Interviewer: The target is CutC, a PF03932 family protein from Gammaproteobacteria, and the binder is a 91-residue minibinder.

Target sequence: MKSKLEVCIDSISGLEACINGKADRIELCSSLELGGLTPSDELMKLASEVNIPCRVMIRPKKGSFEYSSGDLHQMFDDIDKARSYNFDGVVFGATLLNGELDQEFLGQLIRYSDGIKKTLHRAVDTIPKTIEAVEIAINLGFDTILSSGGYETVMEGLAVLKEMQQRASGRIEIMPGSGINPQNISEILSDCHFAWLHSSCSIHRQNRKITDSQTIKEIKTAINV

Starting design: MTLTPERRRAIVDLLARIVAESKEVSEEERLEFRIIHSIINRWFIQGTPEDREEALEGLEEFRERMIETGLATEEDLELVDEVIAYARSQR

The predicted pose of the binder on its target:
Amino acid sequence: MKSKLEVCIDSISGLEACINGKADRIELCSSLELGGLTPSDELMKLASEVNIPCRVMIRPKKGSFEYSSGDLHQMFDDIDKARSYNFDGVVFGATLLNGELDQEFLGQLIRYSDGIKKTLHRAVDTIPKTIEAVEIAINLGFDTILSSGGYETVMEGLAVLKEMQQRASGRIEIMPGSGINPQNISEILSDCHFAWLHSSCSIHRQNRKITDSQTIKEIKTAINV
Amino acid sequence: MTLTPERRRAIVDLLARIVAESKEVSEEERLEFRIIHSIINRWFIQGTPEDREEALEGLEEFRERMIETGLATEEDLELVDEVIAYARSQR
Repeated sequence: MKSKLEVCIDSISGLEACINGKADRIELCSSLELGGLTPSDELMKLASEVNIPCRVMIRPKKGSFEYSSGDLHQMFDDIDKARSYNFDGVVFGATLLNGELDQEFLGQLIRYSDGIKKTLHRAVDTIPKTIEAVEIAINLGFDTILSSGGYETVMEGLAVLKEMQQRASGRIEIMPGSGINPQNISEILSDCHFAWLHSSCSIHRQNRKITDSQTIKEIKTAINV
Repeated sequence: MTLTPERRRAIVDLLARIVAESKEVSEEERLEFRIIHSIINRWFIQGTPEDREEALEGLEEFRERMIETGLATEEDLELVDEVIAYARSQR
């Protein structure tokens, strides 16, 4: 059973690259240089016209993953907007000041997004023991965890990611993300199956990061070997 | 100046270990170290100037507390100093 590729984008040209590269799913964002924030309504509208499943980042501010009740209401509004476009799902994460996942806050977002898919994002990589996020995410109702295993990149956290996948035992998808490229796919997939991989598929061109359709194609080719 | 992936992993592991395993820290200190761990991971994940500055302040506090409590080996302090120097070099 071959893995699928989710590509995160923050621009119309990124959307075009996903179409040309045949991404299996899109994570819609803005401001990827800040880790990804909620996308613009314009990008959501355009993405809703494409036959590729999308999950929408719900992240109202840069920096920490600690949120106020005002942030919660903004996130509810953003979920409503995503729902109005009939997207596959939404993506969020939240932590307490003490560094742990904010289970109460996440539970409110889970209930508010009932009926669509939910990815827990890389906030899990900032908690003291990333492996603990697996049972928490299952109990809350996420279908996917996007993680680099508690380290900067997938390759650094690969052992933890494999442990997370064993703990998940088919109850939730562990989706590796950060630093995935055509050259490391075979190592990532050795001895452990991940149904989804996540990449920005970006290259540097003229001092900018651009989503690159050729990189998307190369990763998909490497997956199918 | 660069900080190798191995040294980035090492500082994350050091903080996680002290947060999880040390019996000599108070609950207030444990909270402080947990916060610093989270900030450093966020800096490594997102890399914004704001994340870097918060991480630098946290590392300086962590260093002082490790000396005061006696929790750090000399090798641990060298690692912390290396990461502090790296953070400063990125300004």

How does it sit?

Designer: Helix 1 lies against the target's Tyr151, Glu152 and Glu156. Helix 2 runs from the target's Asn98 past Pro128 and Thr126 to Arg122 and Arg59. Beyond it, binder Thr48 meets target Leu34, and binder Glu50 pairs with target Lys62. These structures and all effects on binding come from prediction, so treat them as plausible estimates rather than measurements. Each candidate is compared with the reference, the best design so far.

Interviewer: In helix 1, Arg9 rests against the target's Tyr151. What does Arg9Leu do?

Designer: It ranks far lower, and the binder has no reliable placement. Leucine may lack the reach or charge that suits this spot near the target's acidic Glu156.

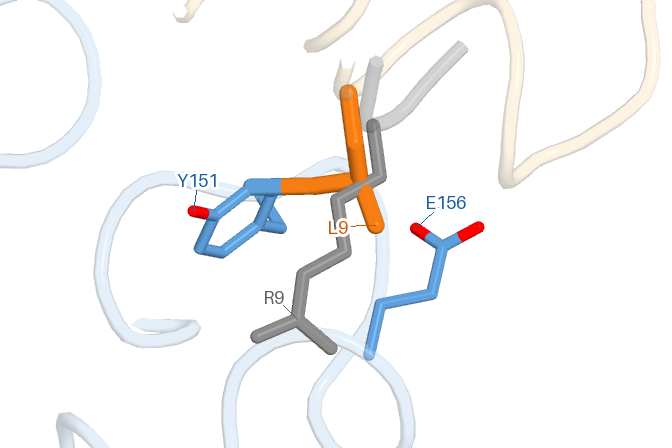
Arg9Leu beside target Tyr151 and Glu156, with the old side chain gray, the new one orange and target residues blue. Here and below, any dashes link polar atoms that lie close in one sampled model; the text follows the consensus of the predictions, so the two can differ.

Interviewer: Ile45, in helix 2, leans on the target's Arg122. How about Ile45Asp?

Designer: Predicted affinity falls sharply, leaving the binding arrangement uncertain. Aspartate might seem a natural partner for arginine, but the nonpolar contact probably matters more, and target Asp125 is nearby.

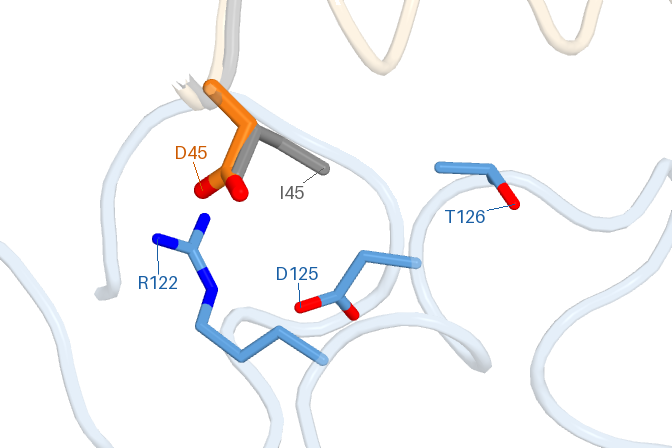
Ile45Asp overlaid on the reference pose, near target Arg122, Asp125 and Thr126.

Interviewer: And His37Asp, where helix 2 touches the target's Pro128?

Designer: It is expected to hurt badly, and no convincing complex emerges. A histidine ring can lie against proline, whereas a short, charged aspartate presumably covers it poorly.

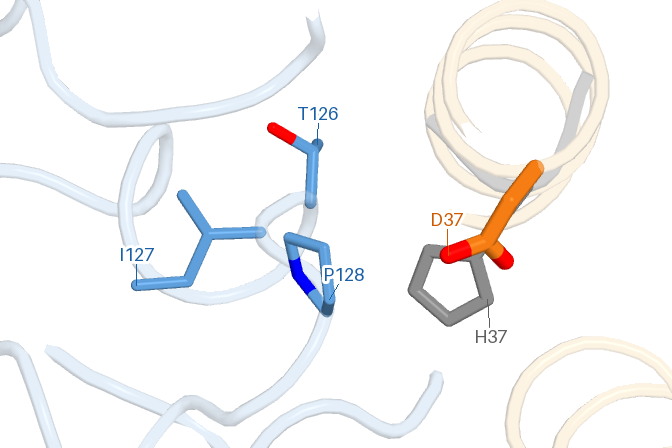
His37Asp overlaid on the reference pose, near target Thr126, Ile127 and Pro128.

Interviewer: Back at the isoleucine touching target Arg122, what about Ile45Lys?

Designer: That ranks much lower, with no dependable pose. Since both charges fare poorly, the likely problem is putting any charge where a nonpolar side chain fits.

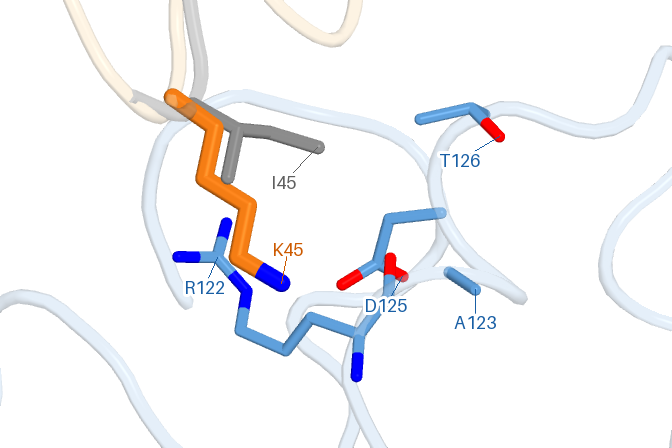
Ile45Lys overlaid on the reference pose, near target Arg122, Asp125 and Thr126.

Interviewer: Arg42 lies along the target's Gly63 and Ser64. What happens with Arg42Pro?

Designer: It is predicted to weaken binding greatly, and the docking becomes uncertain. Proline cannot donate a backbone hydrogen bond, so it probably distorts helix 2.

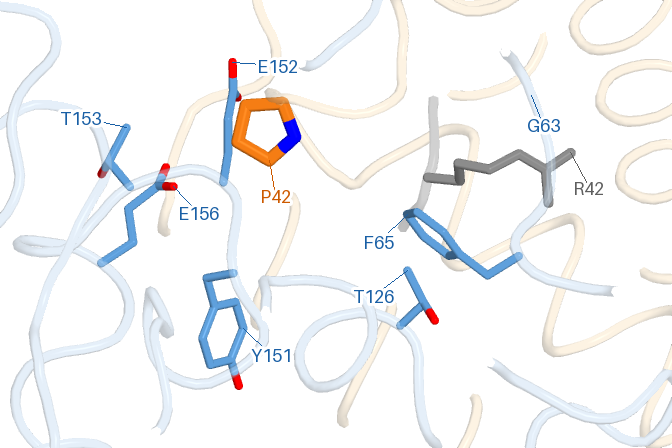
Arg42Pro overlaid on the reference pose, with target residues including Gly63, Phe65 and Thr126.

Interviewer: Val12, in helix 1, only grazes the target's Gly150 and Tyr151. How does Val12Asp fare?

Designer: It ranks lower. Asp12 makes no lasting contact with the target. Binder Ile45 gains contact with target Thr126 and Tyr151, but binder Asp13 loses its hydrogen bond to Tyr151, and binder Arg8 and Arg34 lose packing against target Glu152 and Pro128, respectively. The charge seems to shift how the binder sits.

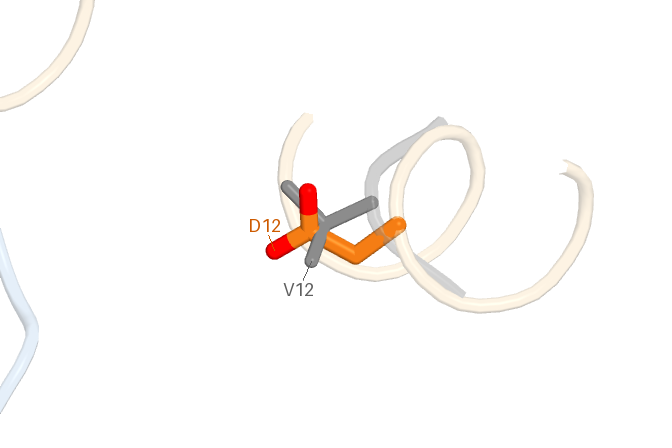
Val12Asp, with the old binder overlaid on the new pose and no target residue close enough to draw.

Interviewer: Ser38, in helix 2, brushes the target's Gly99 and Thr126. What of Ser38Leu?

Designer: This candidate is expected to be a far weaker binder, and it finds no clear placement. There may be room only for a small side chain.

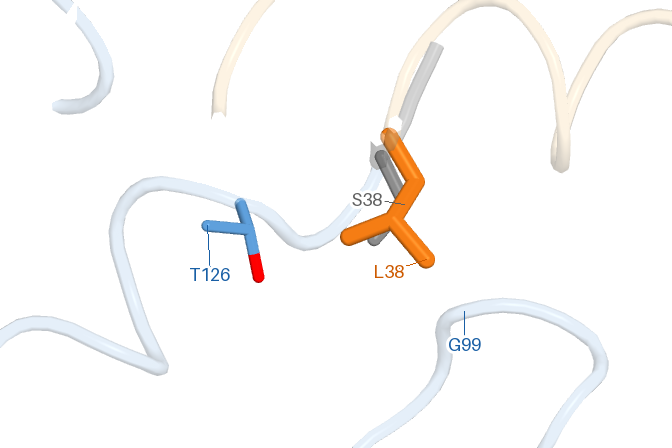
Ser38Leu beside target Gly99 and Thr126.

Interviewer: Ile45Glu puts a longer acid in place of the isoleucine against target Arg122. What follows?

Designer: Predicted affinity drops steeply, without a trustworthy pose. Extra reach evidently does not make up for replacing a nonpolar contact with a charge.

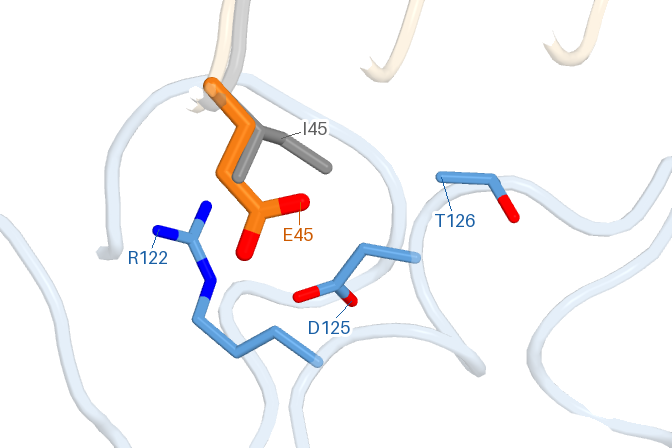
Ile45Glu overlaid on the reference pose, near target Arg122, Asp125 and Thr126.

Interviewer: Gln46 hydrogen-bonds to the target's Arg59 and the backbone of Gly63. And Gln46Trp?

Designer: It ranks about level, so the reference stays. Tryptophan gives up those bonds and lies against target Gly35, Phe65 and Arg122, while binder Ile45 loses its contact with Arg122. The new packing may roughly offset the losses.

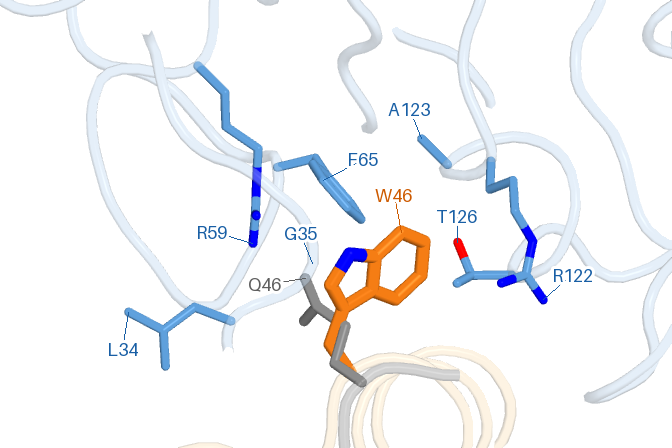
Gln46Trp among target residues including Gly35, Arg59, Phe65 and Arg122.

Interviewer: What if Arg9Tyr replaces the arginine resting on target Tyr151?

Designer: That is expected to hurt, and the pose is unreliable. Neither an aromatic ring nor leucine stands in for arginine, which suggests its flexible length or positive charge matters.

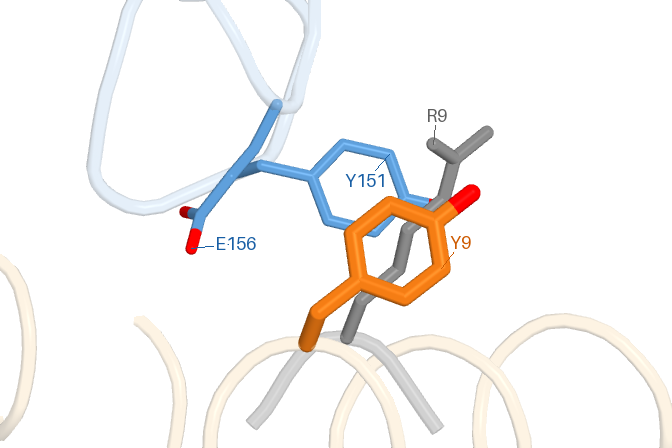
Arg9Tyr beside target Tyr151 and Glu156.

Interviewer: And Val12Trp, at that light contact with target Gly150 and Tyr151?

Designer: It ranks lower, with the binder's position left in doubt. Tryptophan is probably too bulky. Together with the aspartate result, this points to a small, nonpolar residue.

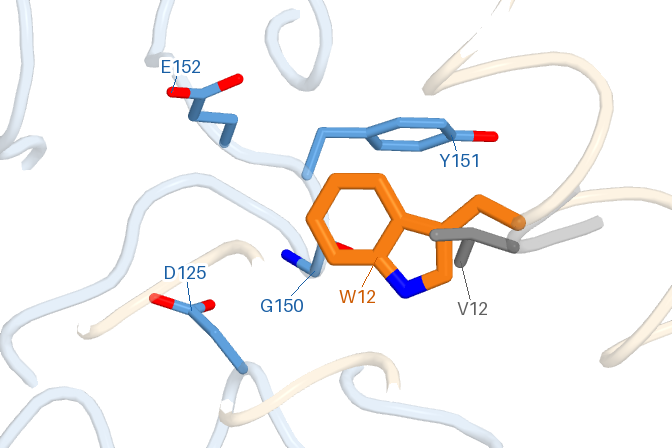
Val12Trp near target Asp125, Gly150, Tyr151 and Glu152.

Interviewer: How does Arg42Leu compare with the arginine along target Gly63 and Ser64?

Designer: Predicted affinity is essentially unchanged, and the mutation is not kept. Leucine touches target Ser64, Phe65 and Thr126, and binder Ser38 gains a hydrogen bond to Thr126's backbone. Apparently the charge is dispensable if the side chain packs and, unlike proline, suits a helix.

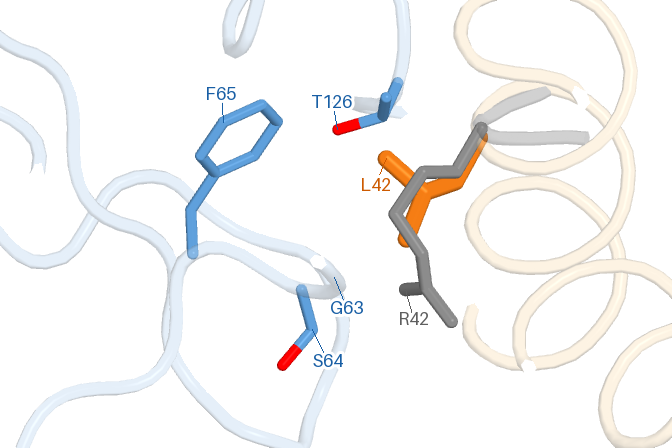
Arg42Leu beside target Gly63, Ser64, Phe65 and Thr126.

Interviewer: Gln46Glu swaps the amide bonded to target Arg59 and Gly63 for an acid. What is the result?

Designer: It is predicted to weaken binding severely, and no credible complex forms. Glutamate cannot donate a hydrogen bond to a backbone carbonyl. But tryptophan is tolerated without the original bonds, so placing a charge here may be the greater cost.

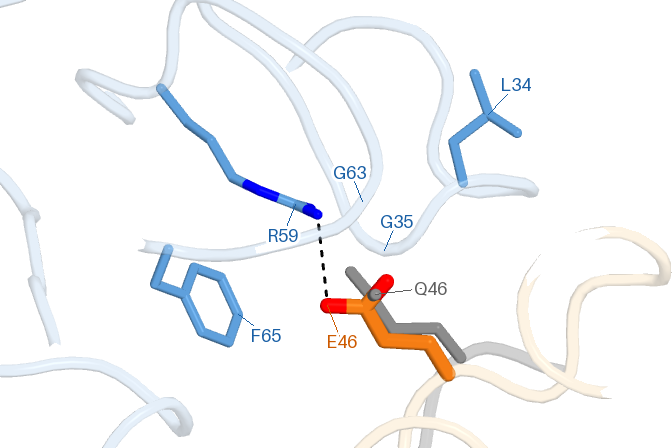
Gln46Glu among target residues including Arg59, Gly63 and Phe65.

Interviewer: Ala20, in helix 1, has no consistent contact with the target. What does Ala20Asp do?

Designer: It ranks higher and becomes the reference. Aspartate reaches the target's Lys129 and forms a salt bridge. That probably helps because it adds a complementary charge at the interface's edge without sacrificing an existing contact.

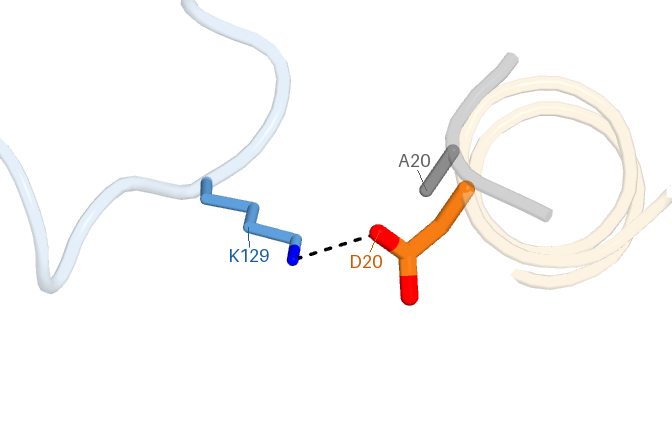
Ala20Asp beside target Lys129.

Interviewer: With Asp20 in place, how about Leu31Ile, where helix 2 meets the target's Asn98?

Designer: It makes little difference to the ranking and is set aside. Isoleucine keeps the Asn98 contact, and binder Asn41 gains a hydrogen bond to the backbone of target Gly150. Either nonpolar shape seems adequate.

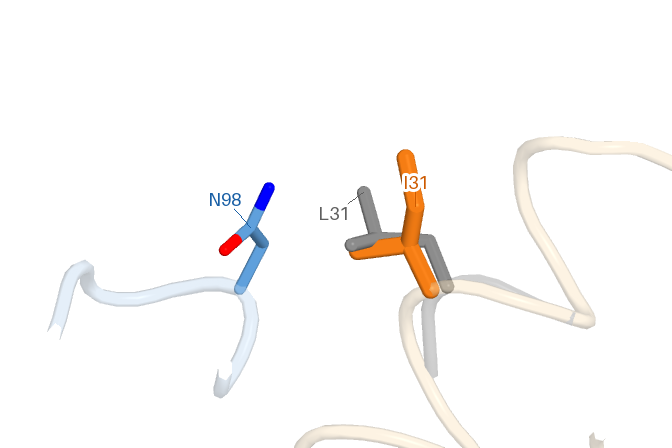
Leu31Ile beside target Asn98.

Interviewer: Ile11, in helix 1, makes no regular contact with the target. And Ile11Leu?

Designer: Predicted affinity rises, and the reference now carries Ile11Leu/Ala20Asp. Leucine also stays clear of the target. The bond from binder Asn41 to target Gly150 appears, but it also appears with Leu31Ile without benefit, so the contacts don't explain the gain. Leucine may simply suit the helix better.

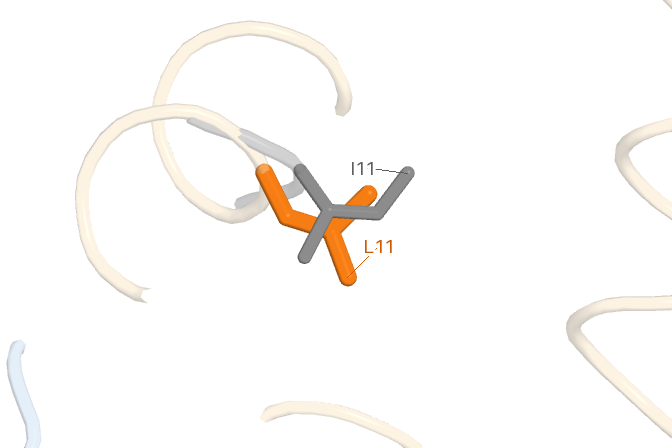
Ile11Leu, with no target residue close enough to draw.

Interviewer: In this reference, binder Arg34 touches the target's Asn98 and Pro128 and forms a salt bridge with Glu100. What about Arg34Gln?

Designer: It is predicted to strengthen binding substantially and joins the reference. Glutamine hydrogen-bonds to Glu100 and the backbone of Asn98 while still touching Pro128. Elsewhere, binder Arg8 gains a salt bridge with target Glu156, and binder Ile45 reaches target Phe65. Binder Ser38 loses a hydrogen bond to target Thr126's backbone, and binder Lys23 comes near the like-charged target Lys129. The shorter amide plausibly lets the binder settle better, outweighing those costs.

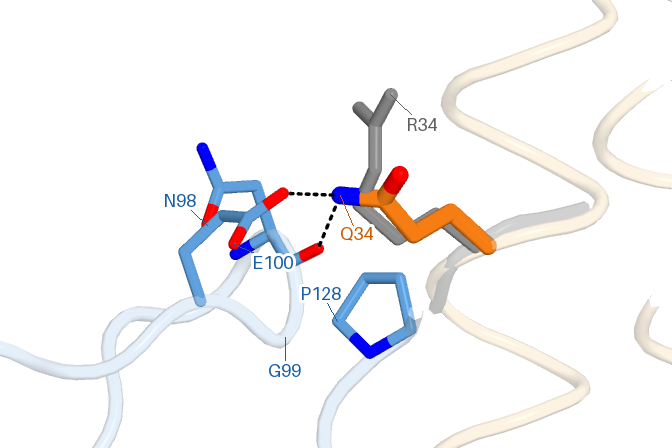
Arg34Gln beside target Asn98, Gly99, Glu100 and Pro128.

Interviewer: Ile45 now nestles among the target's Phe65, Arg122, Asp125 and Thr126. How does Ile45Trp do?

Designer: It ranks far lower and cannot be placed with any certainty. Being hydrophobic is apparently not enough, as the large ring probably overfills a space that fits isoleucine.

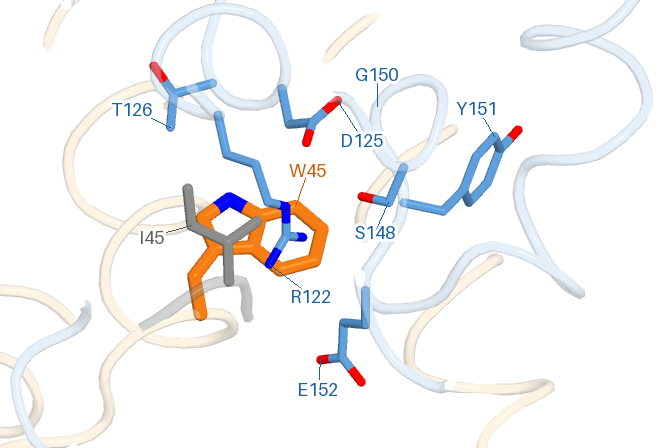
Ile45Trp overlaid on the reference pose, with target residues including Arg122, Asp125, Thr126 and Tyr151.

Interviewer: Which design comes out best overall?

Designer: The one carrying Ile11Leu/Ala20Asp/Arg34Gln. It is expected to be a much stronger binder than the start, and its interface is predicted with confidence. The salt bridge from Asp20 to target Lys129 is not among its final contacts, though, so that mutation's lasting role is uncertain.

Final design: MTLTPERRRALVDLLARIVDESKEVSEEERLEFQIIHSIINRWFIQGTPEDREEALEGLEEFRERMIETGLATEEDLELVDEVIAYARSQR

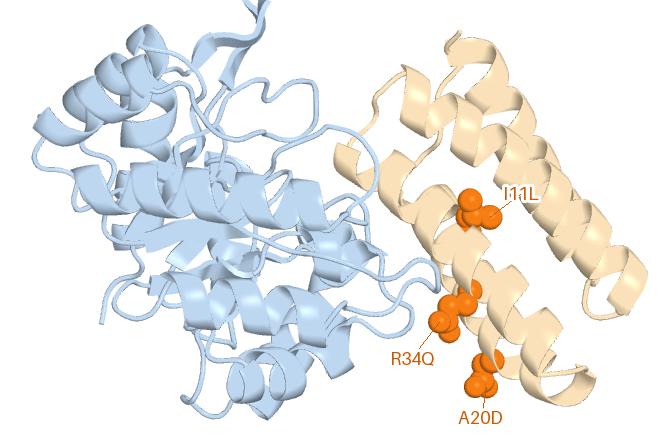
The whole final complex, with the target pale blue, the binder pale orange and side chains that differ from the start as orange spheres.

Interviewer: What does this target want from a binder?

Designer: The predictions favor an intact helix 2 with a medium-sized, nonpolar isoleucine at 45, against target Phe65, Arg122, Asp125 and Thr126. They favor histidine at 37 over target Pro128, a small serine at 38, and glutamine at 34 bonding to target Asn98 and Glu100. Position 46 accepts glutamine or tryptophan, 42 arginine or leucine, and 31 leucine or isoleucine. Binder Asn41 bonds to the target's backbone and Glu50 pairs with target Lys62, though neither is varied.

On helix 1, they favor arginine at 9 and a compact valine at 12 against target Tyr151, alongside the unvaried Asp13 bonding to that tyrosine and Arg8 pairing with target Glu152 and Glu156. Leucine at 11 and aspartate at 20 are also preferred.

They disfavor acids at 12, 37 and 46, either charge at 45, extra bulk at 12, 38 and 45, leucine or tyrosine at 9, and proline at 42. Near this site's arginines, fit appears to count for more than an opposite charge.